What an antibody needs to hold UPF0270 protein H744_2c0555

The target is UPF0270 protein H744_2c0555, a small bacterial protein from Gammaproteobacteria; the chain used here may be one domain of it. The binder is an antibody Fv, with a heavy chain (H:) and a light chain (L:). Every structure and every outcome described here was computed, not measured in a laboratory.

The target's sequence: MNIPWQDIDPETLTNLIEHFVLREGTDYGERELSLAAKVARVRQQLESGEAVIVYSELHETIDIKSKRQLGHR

The starting antibody, heavy then light chain: VH: EVKLVESGGGLVQPGGSLKLSCATSGFTFSSHPMYWVRQNSEKRLEWVAFINTRGNLKFYADIVKGRFTISRDNAKNTLYLQMSRLKSEDTAMYYCTRSGNSEVGGQIYFGQLEDWGQGTLVTVSA VL: DIQMTQTTSSLSASLGDRVTISCRASQDIDDELNWYQQKPDGTVKLLIFYAKYLYSGVPSRFSGSGSGTDYSLTISNLEQEDIATYFCQQSLTIHGTFGGGTKLEIL

Predicted starting complex, target first:
């Protein structure tokens, strides 16, 4: 189940984005971006719909998935 | 036998408050996410709020955010909706609904509203 | 938000007829589409979930079809108890948006 990013309070949203960035651990280019720069990129991806926030009803967890990670549509 | 019974509706003036209750039986209440859904005088259905099984995750429709609070008491098998700063637009029949988990071919499907109460009417009028 | 449109607000048919109710989503909802029946007394029941699966206890004369943005509910061999309003709902997002409903009357 998808959760619109607007439904999540700003502090919780920031924490979700930071957790996602730290979990992925992969640089997006040839040079390392700061944590703040990676967070800003993920925020833009959520605003554009290139990434979505997903609630798992089975596990009762919230996570961020990119279109690349979903691998479909 | 799944039963959902809403109560606490009534007539209230703009700016007023009400607390709705939904008494449940016939299933393991603590294992199901719950929703409030309302139907206005034009017969349009809209979701109002969501609460997960533990009660630590809650989501609201934008139009009620900051005014309504969903909660649950798993020991009493009861769902609640605290409504504050009520507006005329909040006039509706309020339904308690159980999110389902139906299985077909080894796949479990979520998000459908499998059981609905009979509703409780909230009227906000001067 | 995903908008759900039921262009037919009211429909009349005869007993024994086959009727089809349409529902359109403003974007692809990946078959996350549910159908509900609301009787005149206000009672609401789930009929179809995930576009095509019949919920337990629902008569087999009800069926769902469609994909992407276009979905349909079909009622075969219309019976008197089928007098109701039928709503579609997307469950792809937590907002769970409903269509405006299609009221079915029997002549």
């Amino acid at each position: 189940m998808n959760i619109p990013w607007q439904d999540i309070d700003p502090e919780t949203l920031t924490n979700l984005i930071e957790h996602f960035v730290l979990r992925e651990g992969t640089d997006y280019g040839e040079r390392e971006l700061s944590l703040a720069a990676k967070v800003a990129r993920v925020r833009q991806q959520l605003e554009s719909g290139e990434a979505v926030i997903v609630y798992s009803e089975l596990h009762e967890t919230i996570d961020i998935k990119s279109k690349r990670q979903l691998g479909h549509r | 036998e799944v039963k959902l019974v809403e109560s606490g509706g009534g007539l209230v003036q703009p700016g007023g408050s009400l607390k709705l209750s939904c008494a449940t039986s016939g299933f393991t209440f603590s294992s199901h996410p719950m929703y409030w859904v309302r139907q206005n005088s034009e017969k349009r259905l809209e979701w109002v709020a969501f609460i997960n099984t533990r009660g630590n995750l809650k989501f609201y429709a934008d139009i009620v955010k900051g005014r309504f609070t969903i909660s649950r008491d798993n020991a009493k098998n009861t769902l609640y909706l605290q409504m504050s700063r009520l507006k005329s637009e909040d006039t509706a029949m309020y339904y308690c609904t159980r999110s389902g988990n139906s299985e077909v071919g080894g796949q479990i499907y979520f998000g459908q509203l499998e059981d609905w109460g009979q509703g409780t009417l909230v009227t906000v009028s001067a | 938000d995903i908008q759900m449109t039921q262009t037919t607000s009211s429909l009349s048919a005869s007993l024994g007829d086959r009727v089809t109710i349409s529902c359109r989503a403003s974007q692809d909802i990946d078959d996350e589409l549910n159908w509900y029946q609301q009787k005149p007394d206000g009672t609401v029941k789930l009929l179809i979930f995930y576009a095509k699966y019949l919920y337990s206890g629902v008569p087999s004369r009800f069926s769902g079809s469609g994909s992407g943005t276009d979905y349909s509910l079909t009622i075969s061999n219309l019976e008197q108890e089928d007098i109701a309003t039928y709503f579609c709902q997307q469950s792809l997002t937590i907002h769970g948006t409903f269509g405006g409903g299609t009221k079915l009357e029997i002549l």

Residues are numbered sequentially along each chain, not by an antibody scheme. The site combines the target's first eight residues, Met1 to Ile8, with a stretch from Tyr55 to Ile62. It offers greasy surface (Met1, Ile3, Pro4, Ile8, Leu58), one aromatic ring (Tyr55) and three acids (Asp7, Glu57, Glu60). Each mutant was compared with the reference, the best design up to that point, and replaced it only if it was predicted to bind better.

The first mutant was H:L57A, in the second heavy-chain loop, CDR-H2. For this binder, the mutation was predicted to be binding-neutral, so the reference stayed as it was. The starting antibody could not be placed reliably on the target, so Leu57 had no dependable contacts to compare. The modelled Ala57 packed against the target's Tyr55. Alanine is small, which may limit what that contact is worth.

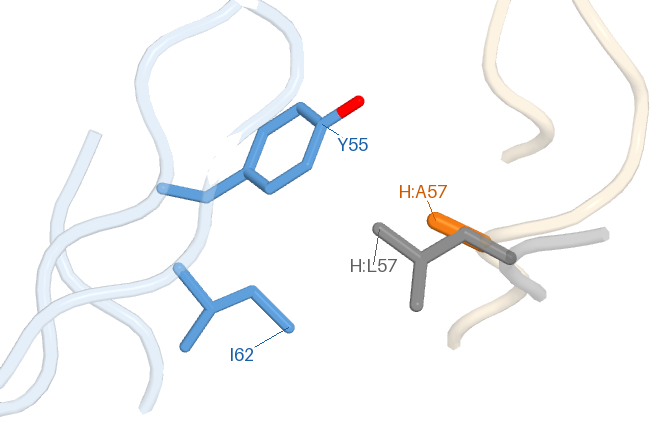
Close-up of H:L57A with the target's Tyr55 and Ile62; the old side chain is gray, the new one orange and the target blue. Each close-up shows one of several predicted models, with close polar atoms joined by dashes; the text follows the consensus of the predictions, so the two can differ.

Next came H:L57I at the same position. The L57I mutant looked like a better binder than the reference in the predictions, and it became the new reference. Ile57 also packed on Tyr55. Its extra bulk may explain the edge over alanine, but leucine is just as large, so side-chain shape may matter too.

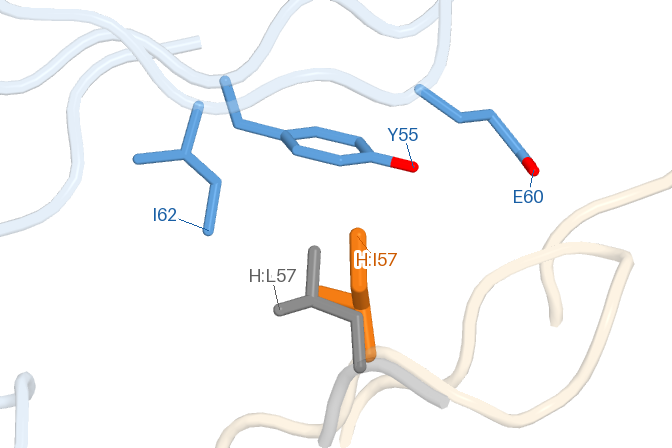
Close-up of H:L57I with the target's Tyr55, Glu60 and Ile62.

H:R54L changed another CDR-H2 residue. Predicted binding strength for the R54L mutant seemed level with the reference, which was kept. Arg54 had formed a salt bridge with the target's Glu60, while Leu54 only grazed that residue. Perhaps the salt bridge contributed little overall, since losing it cost nothing visible.

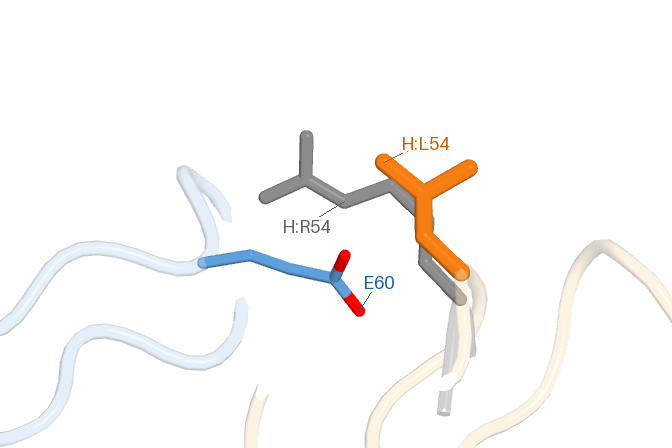
Close-up of H:R54L with the target's Glu60.

L:H95Y moved to the third light-chain loop, CDR-L3. Scoring H95Y suggested poorer predicted binding to the target, and the mutation was dropped. His95 had packed on the target's Pro4 and hydrogen-bonded to Asp7; with tyrosine there, the model could not settle on a reliable pose. Histidine can carry a positive charge beside an acid and tyrosine cannot, which may be part of the reason.

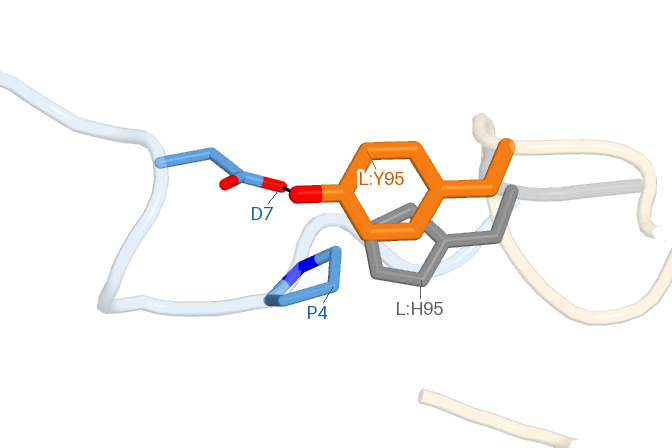
Close-up of L:H95Y with the target's Pro4 and Asp7.

The next mutant combined H:P33S + H:R54K + H:G111N + L:I94M. Against the reference, it was predicted to win on binding, and all four mutations were carried forward. In CDR-H1, Pro33 had touched only Glu60, and lightly; Ser33 lightly touched Tyr55, Glu57 and Glu60. Lys54 merely brushed Glu60, without the salt bridge of Arg54. In CDR-H3, Asn111 packed on Met1, where Gly111 had made no steady contact. In CDR-L3, Met94 kept its predecessor's packing on Met1 and Ile3 and its backbone-to-backbone hydrogen bond with Asn2, and added packing on Tyr55, perhaps because methionine is longer. H:Phe50 lost its packing on Met1. Nothing here shows which mutation mattered most.

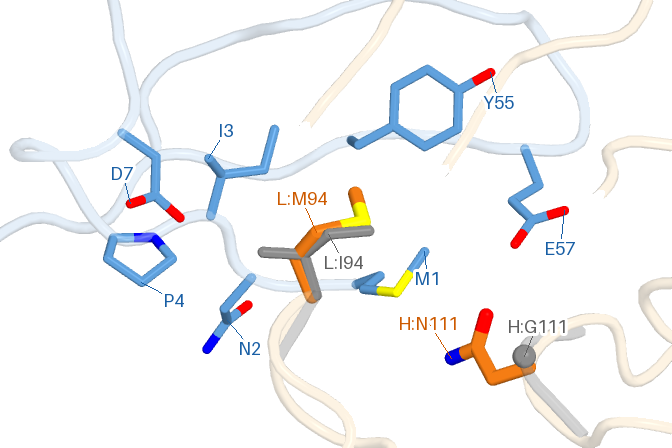
Close-up of L:I94M and H:G111N with the target's Met1, Asn2, Ile3, Pro4, Asp7, Tyr55 and Glu57.

H:S33D + H:K54R + L:S91G + L:L92M followed, with K54R restoring the starting arginine. For this binder, the combination was predicted to hinder binding badly, and the reference stood. Ser33 had lightly touched Tyr55, Glu57 and Glu60, Lys54 had grazed Glu60, Ser91 had grazed Met1, and Leu92 had shared a backbone-to-backbone hydrogen bond with Asn2. The mutant had no dependable pose. An aspartate at position 33 would sit near two target glutamates, so charge repulsion is a plausible contributor, though the four changes were never separated.

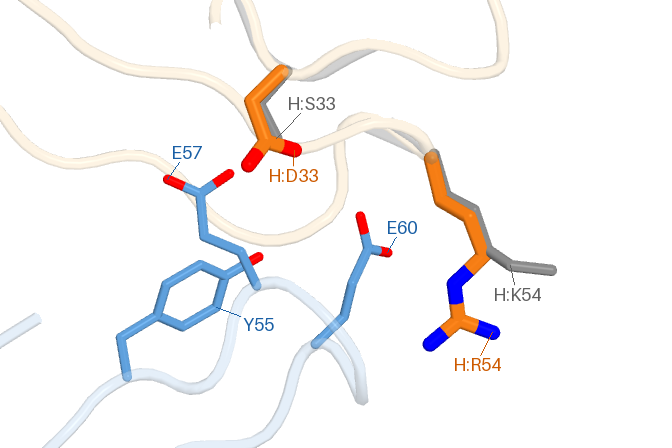
Close-up of H:S33D and H:K54R, laid onto the earlier design's pose, with the target's Tyr55, Glu57 and Glu60.

H:N52W was tried alone in CDR-H2. The N52W mutant looked like a far worse binder than the reference in the predictions, and it was rejected. Asn52 had packed on Glu60 and hydrogen-bonded to it, but no trustworthy pose remained with Trp52. Tryptophan is much larger than asparagine, and the space beside Glu60 may not accommodate it.

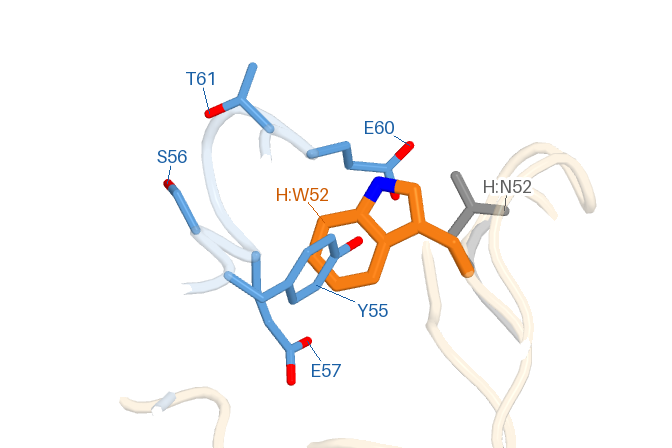
Close-up of H:N52W, laid onto the earlier design's pose, with the target's Tyr55, Ser56, Glu57, Glu60 and Thr61.

H:T53S + H:K54G + H:F59Q + L:L92T came next. Predicted binding strength for this mutant seemed far lower than for the reference, which was kept. Thr53 had packed on Glu60 and hydrogen-bonded to it through both backbone and side chain. Lys54 had touched Glu60 lightly, Phe59 had packed on Ile3 and Ile8, and Leu92 had held its backbone bond with Asn2. None of these contacts could be modelled reliably afterwards. Swapping greasy Phe59 for polar glutamine may have hurt, but the blame cannot be divided.

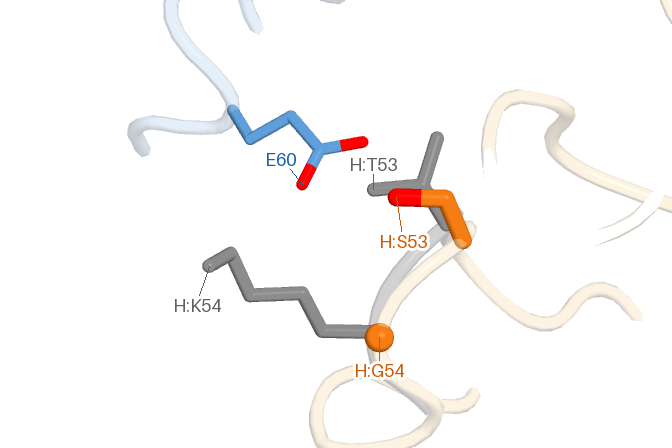
Close-up of H:T53S and H:K54G, laid onto the earlier design's pose, with the target's Glu60.

H:F59Y + H:F110N + L:T93S was the next combination. Scoring it suggested poorer predicted binding to the target, and the reference was unchanged. Tyr59 kept the packing on Ile3 and Ile8 and added Asp7. Asn110, in CDR-H3, still packed on Glu57 but lost Leu58, and Ser93 made only slight contacts, as Thr93 had. Elsewhere, H:Ser33 and H:Ser99 gained hydrogen bonds to Glu57 and H:Ile57 gained packing on Ile62, while H:Asn52 lost its contacts with Glu60 and H:Thr53 lost its backbone bond there. Asparagine is a poor greasy partner for leucine, which may have contributed.

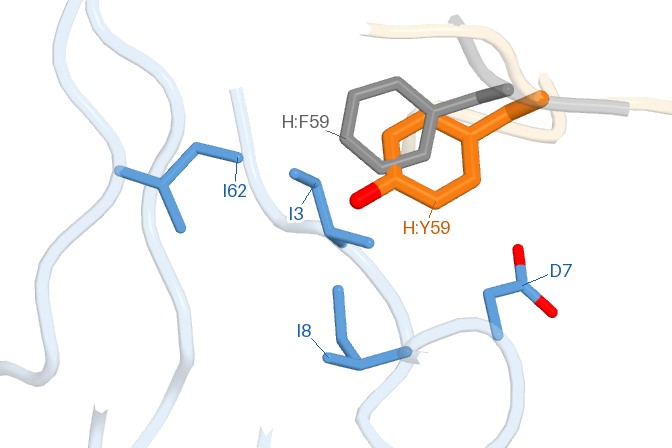
Close-up of H:F59Y with the target's Ile3, Asp7, Ile8 and Ile62.

Then came H:E103R + L:L92E + L:G96L. Against the reference, this mutant was predicted to win on binding, and all three mutations were kept. The contacts explain little of it. Position 103, in CDR-H3, made no steady contact before or after; Glu92 preserved the backbone bond with Asn2; and Leu96 only brushed Met1, which Gly96 had not reached. H:Phe59 gained packing on Asp7, while L:Met94 lost its packing on Ile3.

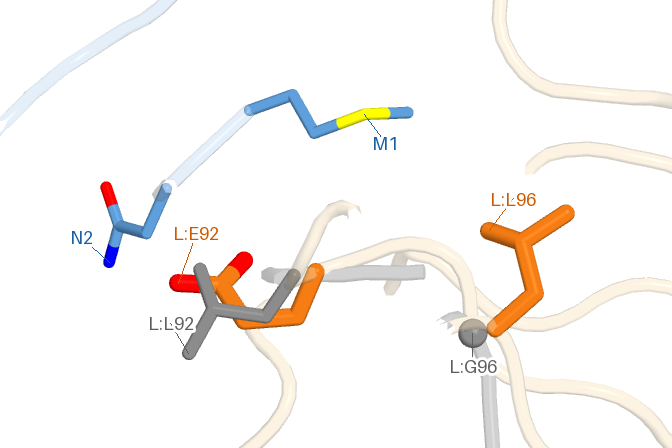
Close-up of L:L92E and L:G96L with the target's Met1 and Asn2.

H:S33H + H:F50D + H:F59Y altered three heavy-chain positions. For this binder, the trio was predicted to hinder binding severely, and it was not kept. Ser33 had lightly touched Glu60, Phe50 had packed on Tyr55, and Phe59 had packed on Ile3 and Asp7. No reliable pose survived. Aspartate cannot supply the aromatic surface that Phe50 gave Tyr55, a likely but unproven part of the loss.

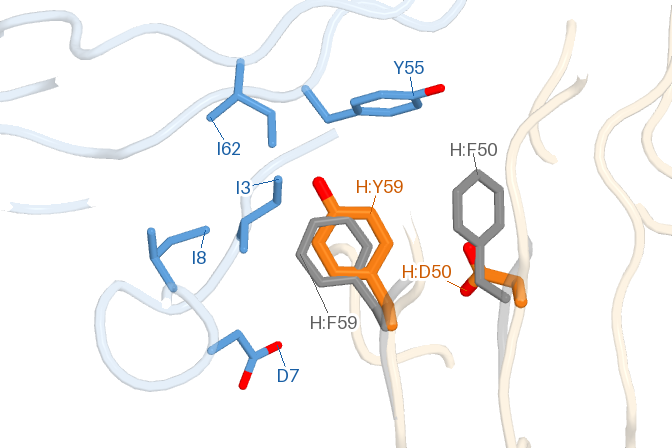
Close-up of H:F59Y and H:F50D, laid onto the earlier design's pose, with the target's Ile3, Asp7, Ile8, Tyr55 and Ile62.

H:Y35F + H:F50Y + H:F110R came next. The mutant looked like a worse binder than the reference in the predictions, so the reference remained. Phe35 lost Tyr35's faint touch on Met1. Tyr50 kept the packing on Tyr55 and added a hydrogen bond to it. Arg110 still packed on Glu57 but gave up Leu58. H:Ile57 gained packing on Glu60, and H:Phe59 lost its packing on Asp7. Replacing a greasy ring with a charged chain beside Leu58 may have cost more than the new hydrogen bond returned.

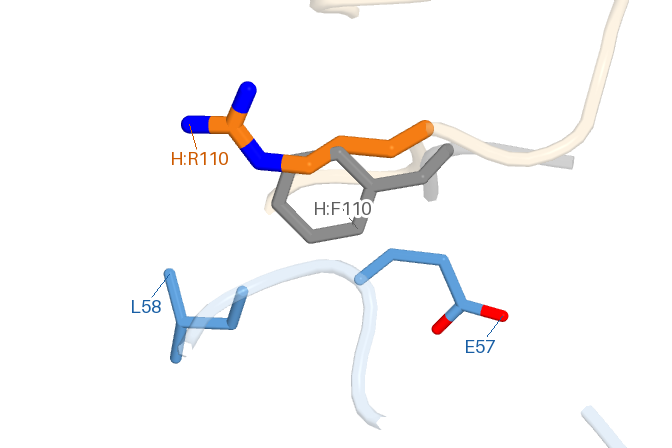
Close-up of H:F110R with the target's Glu57 and Leu58.

H:N52H + H:F59I + H:F110M + L:E92L was another four-part mutant. Its predicted binding strength seemed far lower than the reference's, and it was discarded. Asn52 had packed on and hydrogen-bonded to Glu60, Phe59 had packed on Ile3 and Asp7, Phe110 had packed on Glu57 and Leu58, and Glu92 had made its backbone bond with Asn2. The model no longer gave a dependable pose. Two aromatic rings were lost at once, which may have weakened the packing, but no single mutation can be blamed.

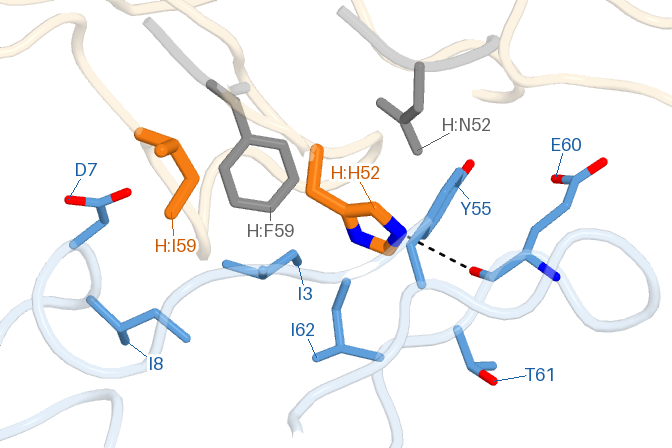
Close-up of H:F59I and H:N52H with the target's Ile3, Asp7, Ile8, Tyr55, Glu60, Thr61 and Ile62.

L:S91Y changed one CDR-L3 residue. Scoring S91Y suggested better predicted binding to the target, and it became part of the reference. Tyr91 touched Met1 no more than Ser91 had. The shifts lay in CDR-H3, where H:Gln112 gained packing on Met1 and a hydrogen bond to Glu57 as H:Asn111 lost its packing on Met1. Tyrosine's bulk may have acted indirectly, but the contacts do not show how.

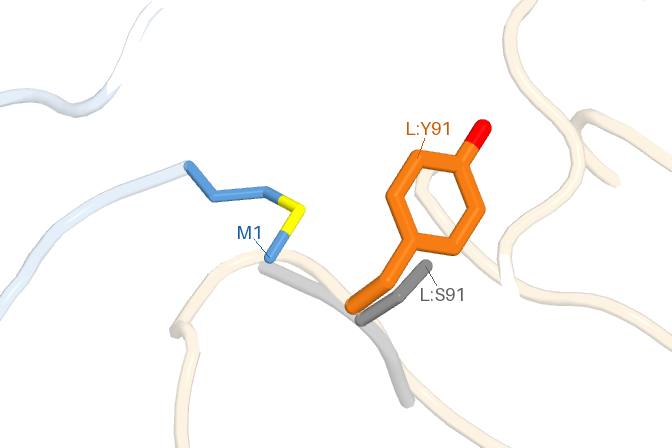
Close-up of L:S91Y with the target's Met1.

H:T53M was tested alone. Against the reference, it was predicted to lose on binding, and threonine was retained. Met53 packed on Glu57 and Glu60 and kept the backbone bond to Glu60, but the side-chain hydrogen bond disappeared; methionine is too greasy to replace it well. H:Ser33 gained a hydrogen bond to Glu57 and H:Lys54 gained a backbone bond to Glu60 and packing there, while H:Gln112 lost its contacts with Met1 and Glu57.

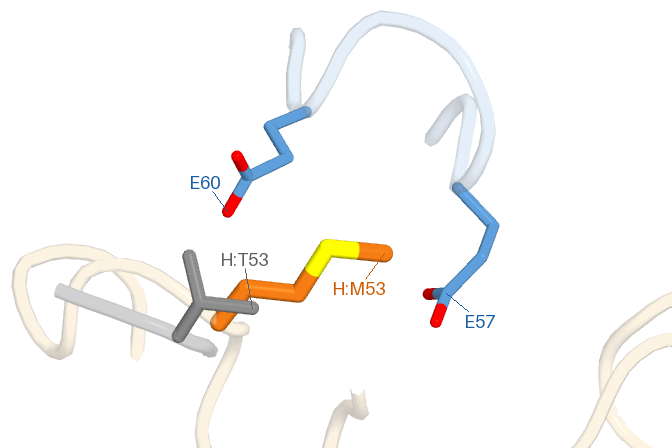
Close-up of H:T53M with the target's Glu57 and Glu60.

H:F50L was also a single change. For this binder, it was predicted to hinder binding, and phenylalanine stayed. Phe50 had packed on Tyr55; Leu50 made only slight contacts with Met1, Tyr55 and Glu57. H:Ser33 and H:Tyr35 gained hydrogen bonds to Glu57, but H:Phe59 lost packing on Asp7 and Ile8, and H:Gln112 lost Met1. Leucine has no aromatic ring to set against Tyr55, which probably matters.

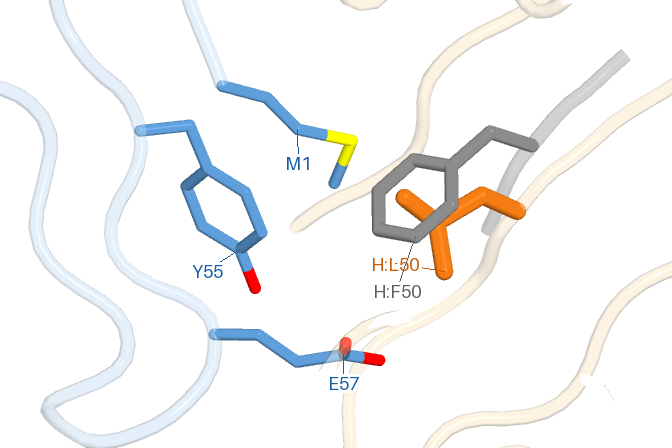
Close-up of H:F50L with the target's Met1, Tyr55 and Glu57.

The best design overall was therefore the L:S91Y mutant, with all the mutations carried forward before it. It was predicted to bind far better than the starting antibody, through an interface modelled with moderate confidence.

The best design, heavy then light chain: VH: EVKLVESGGGLVQPGGSLKLSCATSGFTFSSHSMYWVRQNSEKRLEWVAFINTKGNIKFYADIVKGRFTISRDNAKNTLYLQMSRLKSEDTAMYYCTRSGNSRVGGQIYFNQLEDWGQGTLVTVSA VL: DIQMTQTTSSLSASLGDRVTISCRASQDIDDELNWYQQKPDGTVKLLIFYAKYLYSGVPSRFSGSGSGTDYSLTISNLEQEDIATYFCQQYETMHLTFGGGTKLEIL

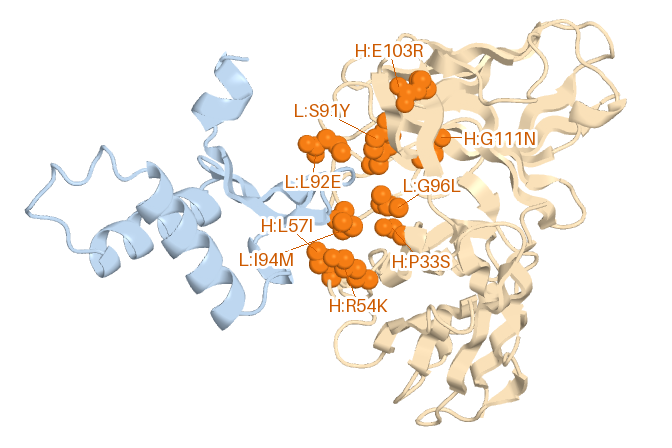
The whole final complex, with the target pale blue, the binder pale orange and the side chains that differ from the start shown as orange spheres.

What does this target want from a binder? The predictions favor a CDR-H2 that presents greasy side chains to Tyr55 and small polar ones to Glu60. At H:57, isoleucine was favored over both leucine and alanine. At H:50, phenylalanine beat leucine in a direct test; tyrosine and aspartate appeared only in losing combinations. Asparagine at H:52 and threonine at H:53 both hydrogen-bond to Glu60, and tryptophan and methionine, respectively, were poor substitutes. H:54 looks more forgiving, since leucine matched arginine there.

Phenylalanine at H:59, against Ile3, Asp7 and Ile8, and at H:110, against Glu57 and Leu58, also looks worth keeping, though every replacement was tested alongside other changes. On the light chain, the predictions favor histidine at L:95, beside Pro4 and Asp7, and tyrosine at L:91, for reasons the contacts leave open. L:92 and L:94 hold Asn2 through their backbones, and methionine at L:94 also packs on Met1 and Tyr55.

What to avoid follows from the site: oversized side chains beside Glu60, loss of the aromatic ring facing Tyr55 and, more tentatively, new acids at H:33 or H:50, close to the target's own glutamates.